# A nanobody against UPF0102 protein SAMN05421849_1802

The binder, a nanobody, covers a largely hydrophobic patch of UPF0102 protein SAMN05421849_1802 from Rhodobacterales, formed by a helix, a strand and nearby loops. All structures and binding effects here come from computed models of the complex, not from measurements.

Target: MGNEMQQTRALRGARAYHSGLAAEDSVARLYERRGYRMVARRWRSRAGEIDLVADDSDELVFVEVKKARSFAAAAERIGRRQMRRIGLAAQDYLENSGRGILTNMRFDVALVDAGGGVQLIENAFEAA

Starting binder: EVQLVESGGGLVQAGGSLRLSCVASGITDFDGLMAWYRQPPGNERDWVATIWKGKTKYADSVKGRFTVSRDNAKNTLYLQMNSLEPEDTATYYCWDIRYFIWGQGTLVTVSS

Backbone model:
């Protein structure tokens, strides 16, 4: 009896770990393992919010984190209006963040499923 | 609908020059961050140059040889390419961050 109640509390903690904040943290750690630094998180602009901004010296990566029950469902939420909002927000970031006016940049989508799995789609908006 | 159309590509001898144009249509203003990229045959797309608010930046491989500019009255972005080398052979694309769009590309071939 006591072991099952302790495991139930641990399982609830693990599920909460995969919620919104945990998903962004998992994605950030993945980029950090790949050599990027997180230079912004949940950065707000009039055009919208940028979930993560990563930097690997000479390249900025703007990352949209998408949570869904599956990778296929998450991928279907990528649309032209979202792309426009991300582009406008990225331009605002460049203006207001103290970065030089111009750097190489990339736009990625990180898909996070219910189990906390992460799939990166680099340059996610080029094939639109 | 916003569209970007590149033109001005072609075959040129090494040491020659070309001027690429990127005409934007369906745009209500022409003042956002824009860039030129290129994709060499069989390779990934590489950044070439960016222009925004009168400021420019270039990839090291083209610095001093290429000049990006824009004519807001004509909704046109330009890339002046001088001292072309065979390594500059690529399809050149313009890009607009605000609309997240690319043009269809224009092929530049530099022969030795």

Numbering is sequential along each chain, with no antibody scheme. The target's helical face runs from M83 to E95, and a loop containing L102 leads into the strand carrying M105 and F107. Every mutation is in the binder, and each mutant is built from and compared with the best design so far.

## CDR3 and the edge of CDR2

Q: Binder I97 lies against target G87, A90, Q91 and F107, and F100 against target M83, G87, F107 and F125. With I97→R and F100→I, is predicted binding tightened or loosened?

A: Loosened greatly, by the look of it. No reliable pose emerges. A charge probably suits this oily patch poorly, though losing the ring could also matter.

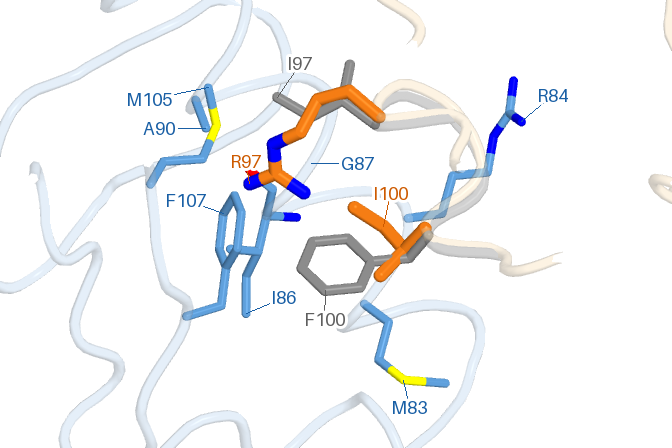
I97→R and F100→I overlaid on the earlier pose near target M83, G87 and F107, with old side chains gray, new ones orange and target residues blue. Only one of the repeated predictions is pictured each time, with dashes for its possible hydrogen bonds; the text counts only contacts that most of the models share.

Q: Binder W95 rests on target M105 and F107, with I97 alongside. Do W95→Y and I97→S leave the target more firmly bound in the model?

A: No, far less firmly, and the binder's placement becomes uncertain. Both side chains get smaller and more polar, plausibly weakening the cover over the strand.

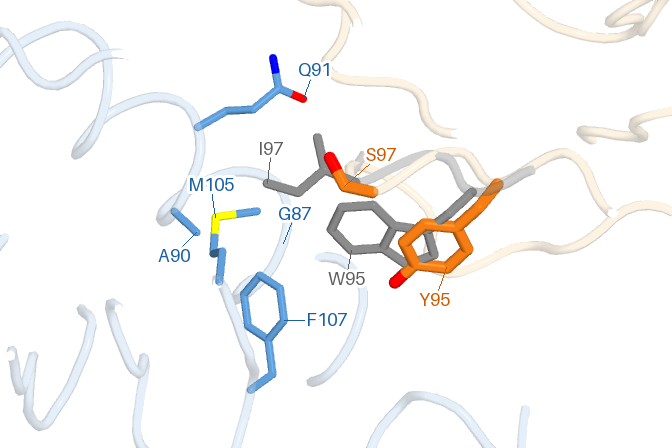
W95→Y and I97→S near target Q91, M105 and F107.

Q: Binder T56 grazes target I101 and L102, while K57 leans on L102 and hydrogen-bonds to its backbone. What is the predicted effect of T56→S and K57→N?

A: Positive, and both are carried forward. N57 keeps the hydrogen bond, S56 makes no lasting contact, and binder I97 leaves target A90. An amide suits an exposed backbone, but the contacts do not explain the gain.

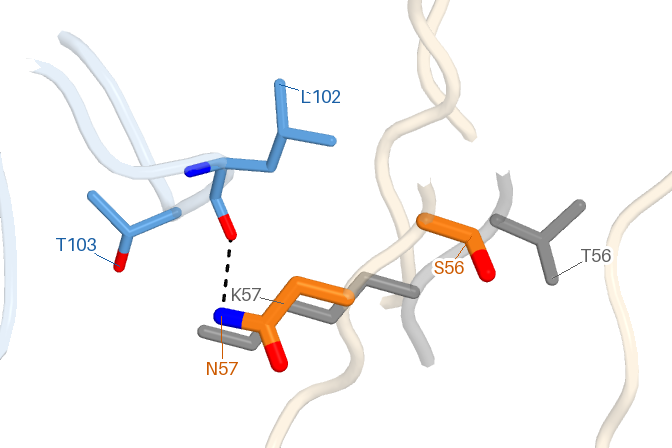
T56→S and K57→N beside target L102 and T103.

## The CDR3 tip and CDR1

Q: Binder Y99 rests on target R84, and F100 among target M83, G87, F107 and F125. Does the Y99→F, F100→D mutant gain or lose predicted affinity?

A: It loses a great deal, and no convincing complex forms. Y99→F only removes a hydroxyl, so the likelier cause is aspartate, whose charge is costly to bury among nonpolar groups.

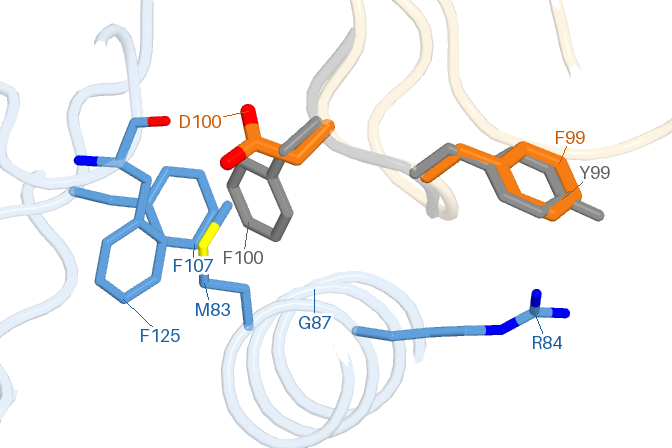
Y99→F and F100→D overlaid on the earlier pose near target M83, R84 and F107.

Q: Binder I97 touches target G87, Q91 and F107, sharing G87 and F107 with F100. With I97→N and F100→V, is modelled binding tightened or loosened?

A: Much loosened, with no dependable pose. Asparagine brings a polar group to the patch and valine has far less reach than phenylalanine; either could be responsible.

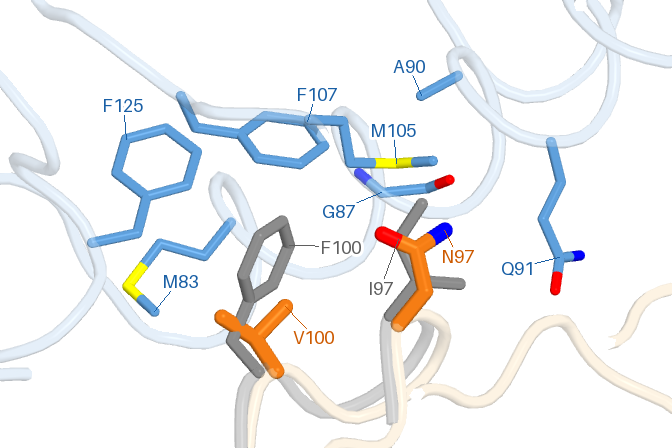
I97→N and F100→V overlaid on the earlier pose near target G87, Q91 and F107.

Q: Binder Y99 still meets target R84, and F100 the hollow around target M83 and F107. Are Y99→W and F100→M expected to hold the target more firmly?

A: No, about as firmly, so neither is kept. W99 rests on R84, and M100 reaches all of phenylalanine's partners. A long, flexible, nonpolar chain can apparently stand in for that ring.

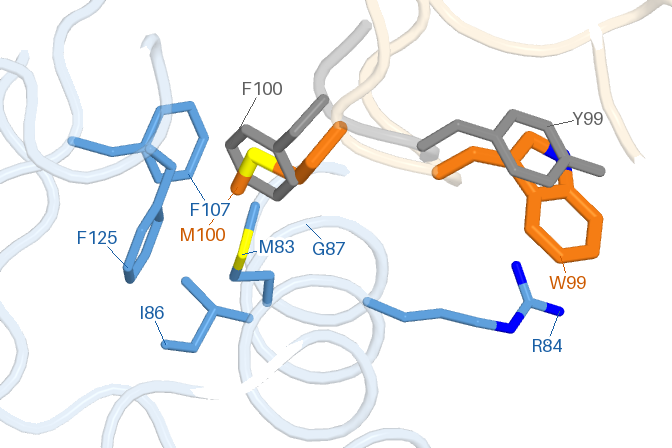
Y99→W and F100→M near target M83, R84, F107 and F125.

Q: Binder L33 touches target Q91 and M105 and makes a backbone hydrogen bond to Q91, while Y99 covers target R84. How do L33→P and Y99→Q affect predicted binding?

A: Very negatively, leaving the pose unresolved. Proline cannot donate a backbone hydrogen bond and may distort CDR1, while glutamine offers R84 no aromatic face. Their effects cannot be separated.

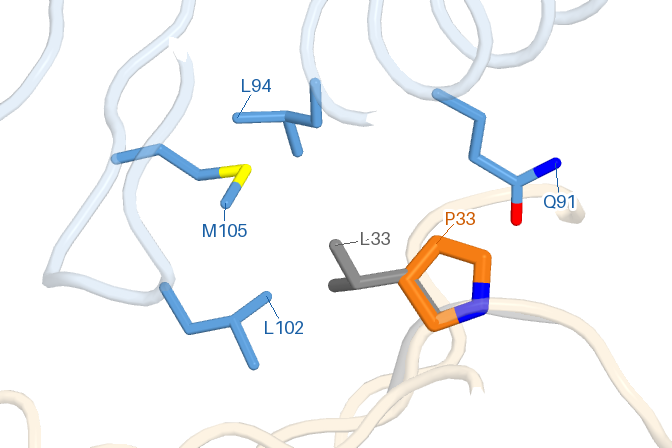
L33→P overlaid on the earlier pose near target Q91, L94 and M105.

## The helix face and the adjoining loop

Q: In the best design so far, binder W52 touches target Q91, and R98 touches target L88. Does the W52→L, R98→V mutant gain or lose modelled affinity?

A: It gains, and both mutations stay. L52 reaches target Q91, E95 and L102, and V98 reaches R84 and L88. Leucine may fit better between helix and loop, while valine removes a positive charge near R84. Either could account for the gain.

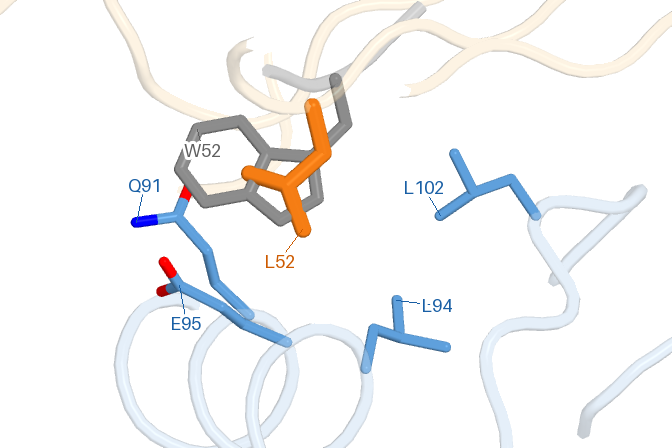
W52→L among target Q91, L94, E95 and L102.

Q: Binder I97 now contacts target A90, Q91 and F107, and F100 keeps target M83, G87, F107 and F125. With I97→L and F100→M, is predicted binding tightened or loosened?

A: Seemingly neither, and the pair is dropped. L97 adds target G87 and M105, M100 trades G87 for I86, and binder L33 stops packing on Q91. Both positions appear to tolerate nonpolar replacements of similar bulk.

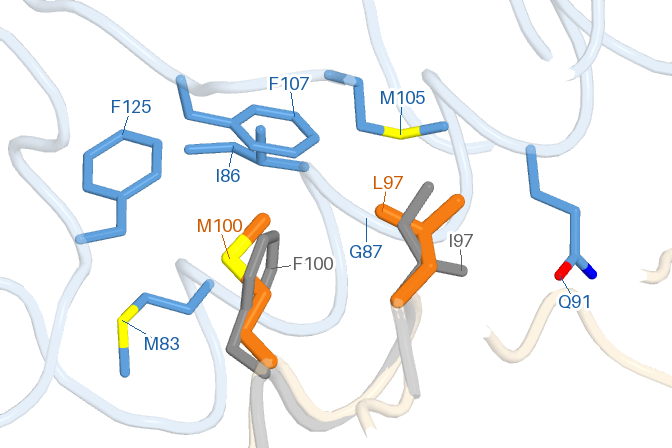
I97→L and F100→M near target M83, I86, M105 and F107.

Q: Binder T50 sits against target L102, and V98 against target R84 and L88. Do T50→Y and V98→I give a firmer predicted hold?

A: No, a weaker one. I98 keeps valine's partners, but Y50 meets target I101 instead. Binder N57 loses its hydrogen bond to L102, L33 stops packing on Q91, and hydrogen bonding to target N104 passes from binder Y37 to D46 and W47. The bulky tyrosine may be shifting the binder along the loop.

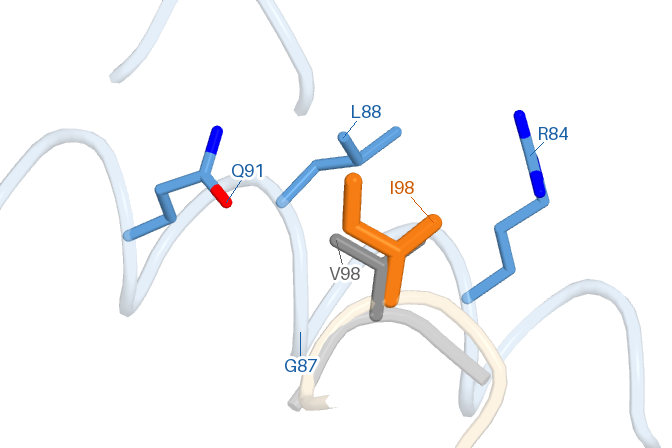
V98→I near target R84, L88 and Q91.

Q: Binder L52 contacts target Q91, E95 and L102, and K55 only brushes L102. What is the computed effect of L52→W and K55→R?

A: Negative. W52 touches target Q91, L94, E95 and I101 but not L102, and R55 also meets I101. Wider contact need not mean better fit: this hints that leucine suits position 52, though arginine may contribute.

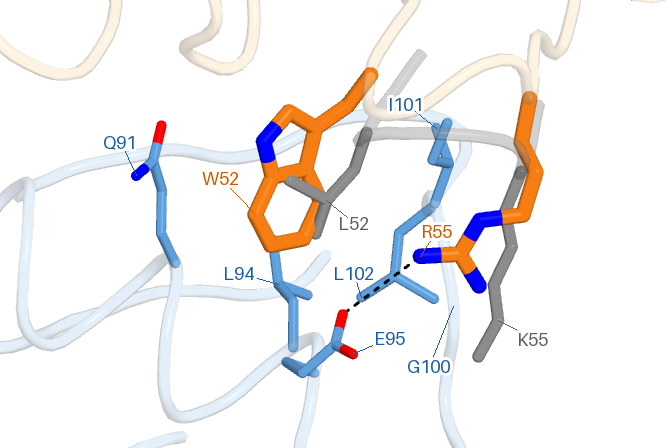
L52→W and K55→R near target Q91, E95, I101 and L102.

Q: Binder N57 touches target L102 and hydrogen-bonds to its backbone, while I97 meets target A90, Q91 and F107. Does the N57→K, I97→L mutant gain or lose expected affinity?

A: Neither; it is roughly conserved, and the mutant is set aside. K57 moves to target I101, losing the bond, and L97 swaps A90 for G87 and M105. Binder L33, W95 and W102 lose packing on target Q91, F107 and E126, respectively. The bond from position 57 therefore looks dispensable here.

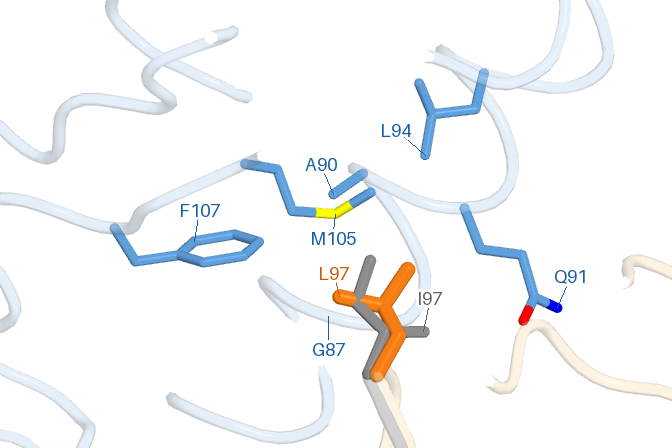
I97→L near target G87, Q91, M105 and F107.

## Across the CDR loops

Q: Binder G54 and Y58 have no stable contact with the target. With G54→S and Y58→S, is predicted binding tightened or loosened?

A: Tightened, by the look of it, and both are retained. Neither serine settles on the target, although binder I97 gains target M105. An indirect effect on CDR2's shape is possible, but the contacts give no clear explanation.

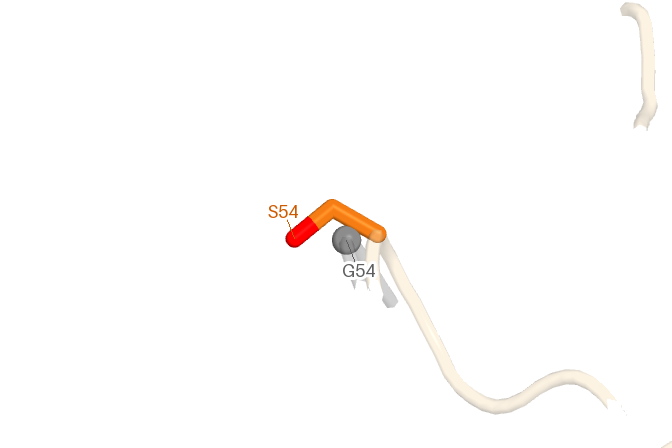
G54→S, with no target residue close enough to be drawn.

Q: Binder G32 skims target Q91, and F100 lies among target M83, G87, F107 and F125. Do G32→E and F100→V leave the modelled complex more firmly bound?

A: No, far less firmly, with no trustworthy pose. Glutamate may crowd CDR1, and valine may underfill the hollow. Every mutant with valine or isoleucine at 100 fares badly, though always alongside another mutation.

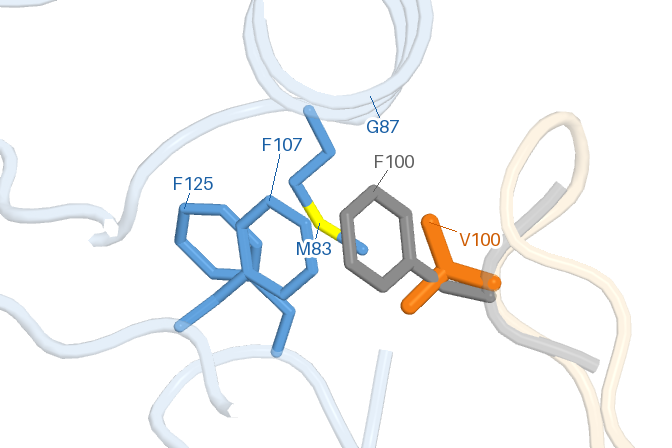
F100→V overlaid on the earlier pose near target M83, G87, F107 and F125.

Q: Binder L33 touches target Q91, L94 and M105, with a backbone hydrogen bond to Q91, and L52 touches target Q91, L94, E95 and L102. What is the predicted effect of L33→F and L52→A?

A: Negative. F33 keeps the hydrogen bond and spreads to target E95 and L102 but leaves M105. A52 hardly reaches E95, and binder K53 loses its salt bridge to that glutamate. The larger ring apparently cannot make up for the missing leucine.

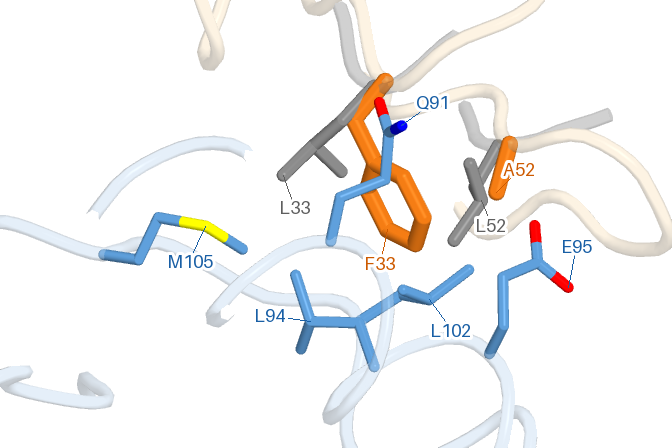
L33→F and L52→A near target Q91, L94, E95 and M105.

Q: Binder L52 spans target Q91, L94, E95 and L102, and F100 target M83, G87, F107 and F125. Does the L52→F, F100→L mutant gain or lose predicted affinity?

A: It loses affinity. L100 keeps the old partners and adds target I86, but F52 misses L94, and binder L33 and K53 stop packing on Q91 and E95, respectively. As with tryptophan, a ring at 52 may fit awkwardly, though L100 could share the blame.

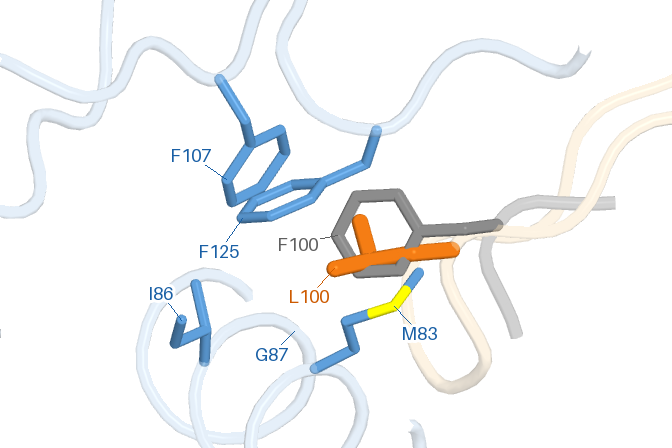
F100→L near target M83, I86, F107 and F125.

## What this target wants

The best design overall carries W52→L, G54→S, T56→S, K57→N, Y58→S and R98→V. It is predicted to bind far better than the starting design, with a confidently modelled interface.

Final binder: EVQLVESGGGLVQAGGSLRLSCVASGITDFDGLMAWYRQPPGNERDWVATILKSKSNSADSVKGRFTVSRDNAKNTLYLQMNSLEPEDTATYYCWDIVYFIWGQGTLVTVSS

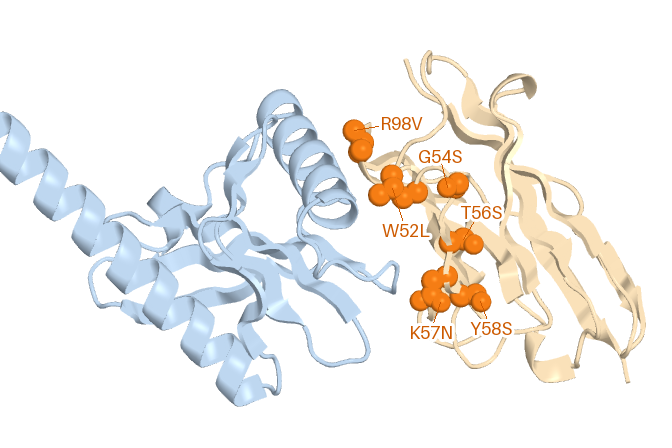
The final complex, with the target pale blue, the binder pale orange and side chains that differ from the start as orange spheres.

The predictions favor a hydrophobic CDR3 over target M83, G87, M105, F107 and F125: tryptophan at binder position 95, isoleucine or leucine at 97, and phenylalanine or methionine at 100. Beside it, they favor valine at 98 against target L88 and an aromatic ring at 99 against target R84. Around target Q91 and L94, leucines at binder 33 and 52 fare best.

Polar contacts border this core in the final model. Binder K53 and R45 form salt bridges with target E95 and E126. Binder Y37, T50 and N57 hydrogen-bond along target L102 to M105, where binder W47 also packs, and the L33 backbone bonds to target Q91.

Since mutations come in pairs, the cautions are inferences. The predictions argue against polar or charged residues at binder 97, aspartate or β-branched residues at 100, proline or phenylalanine at 33, tyrosine at 50, and either alanine or an aromatic ring at 52.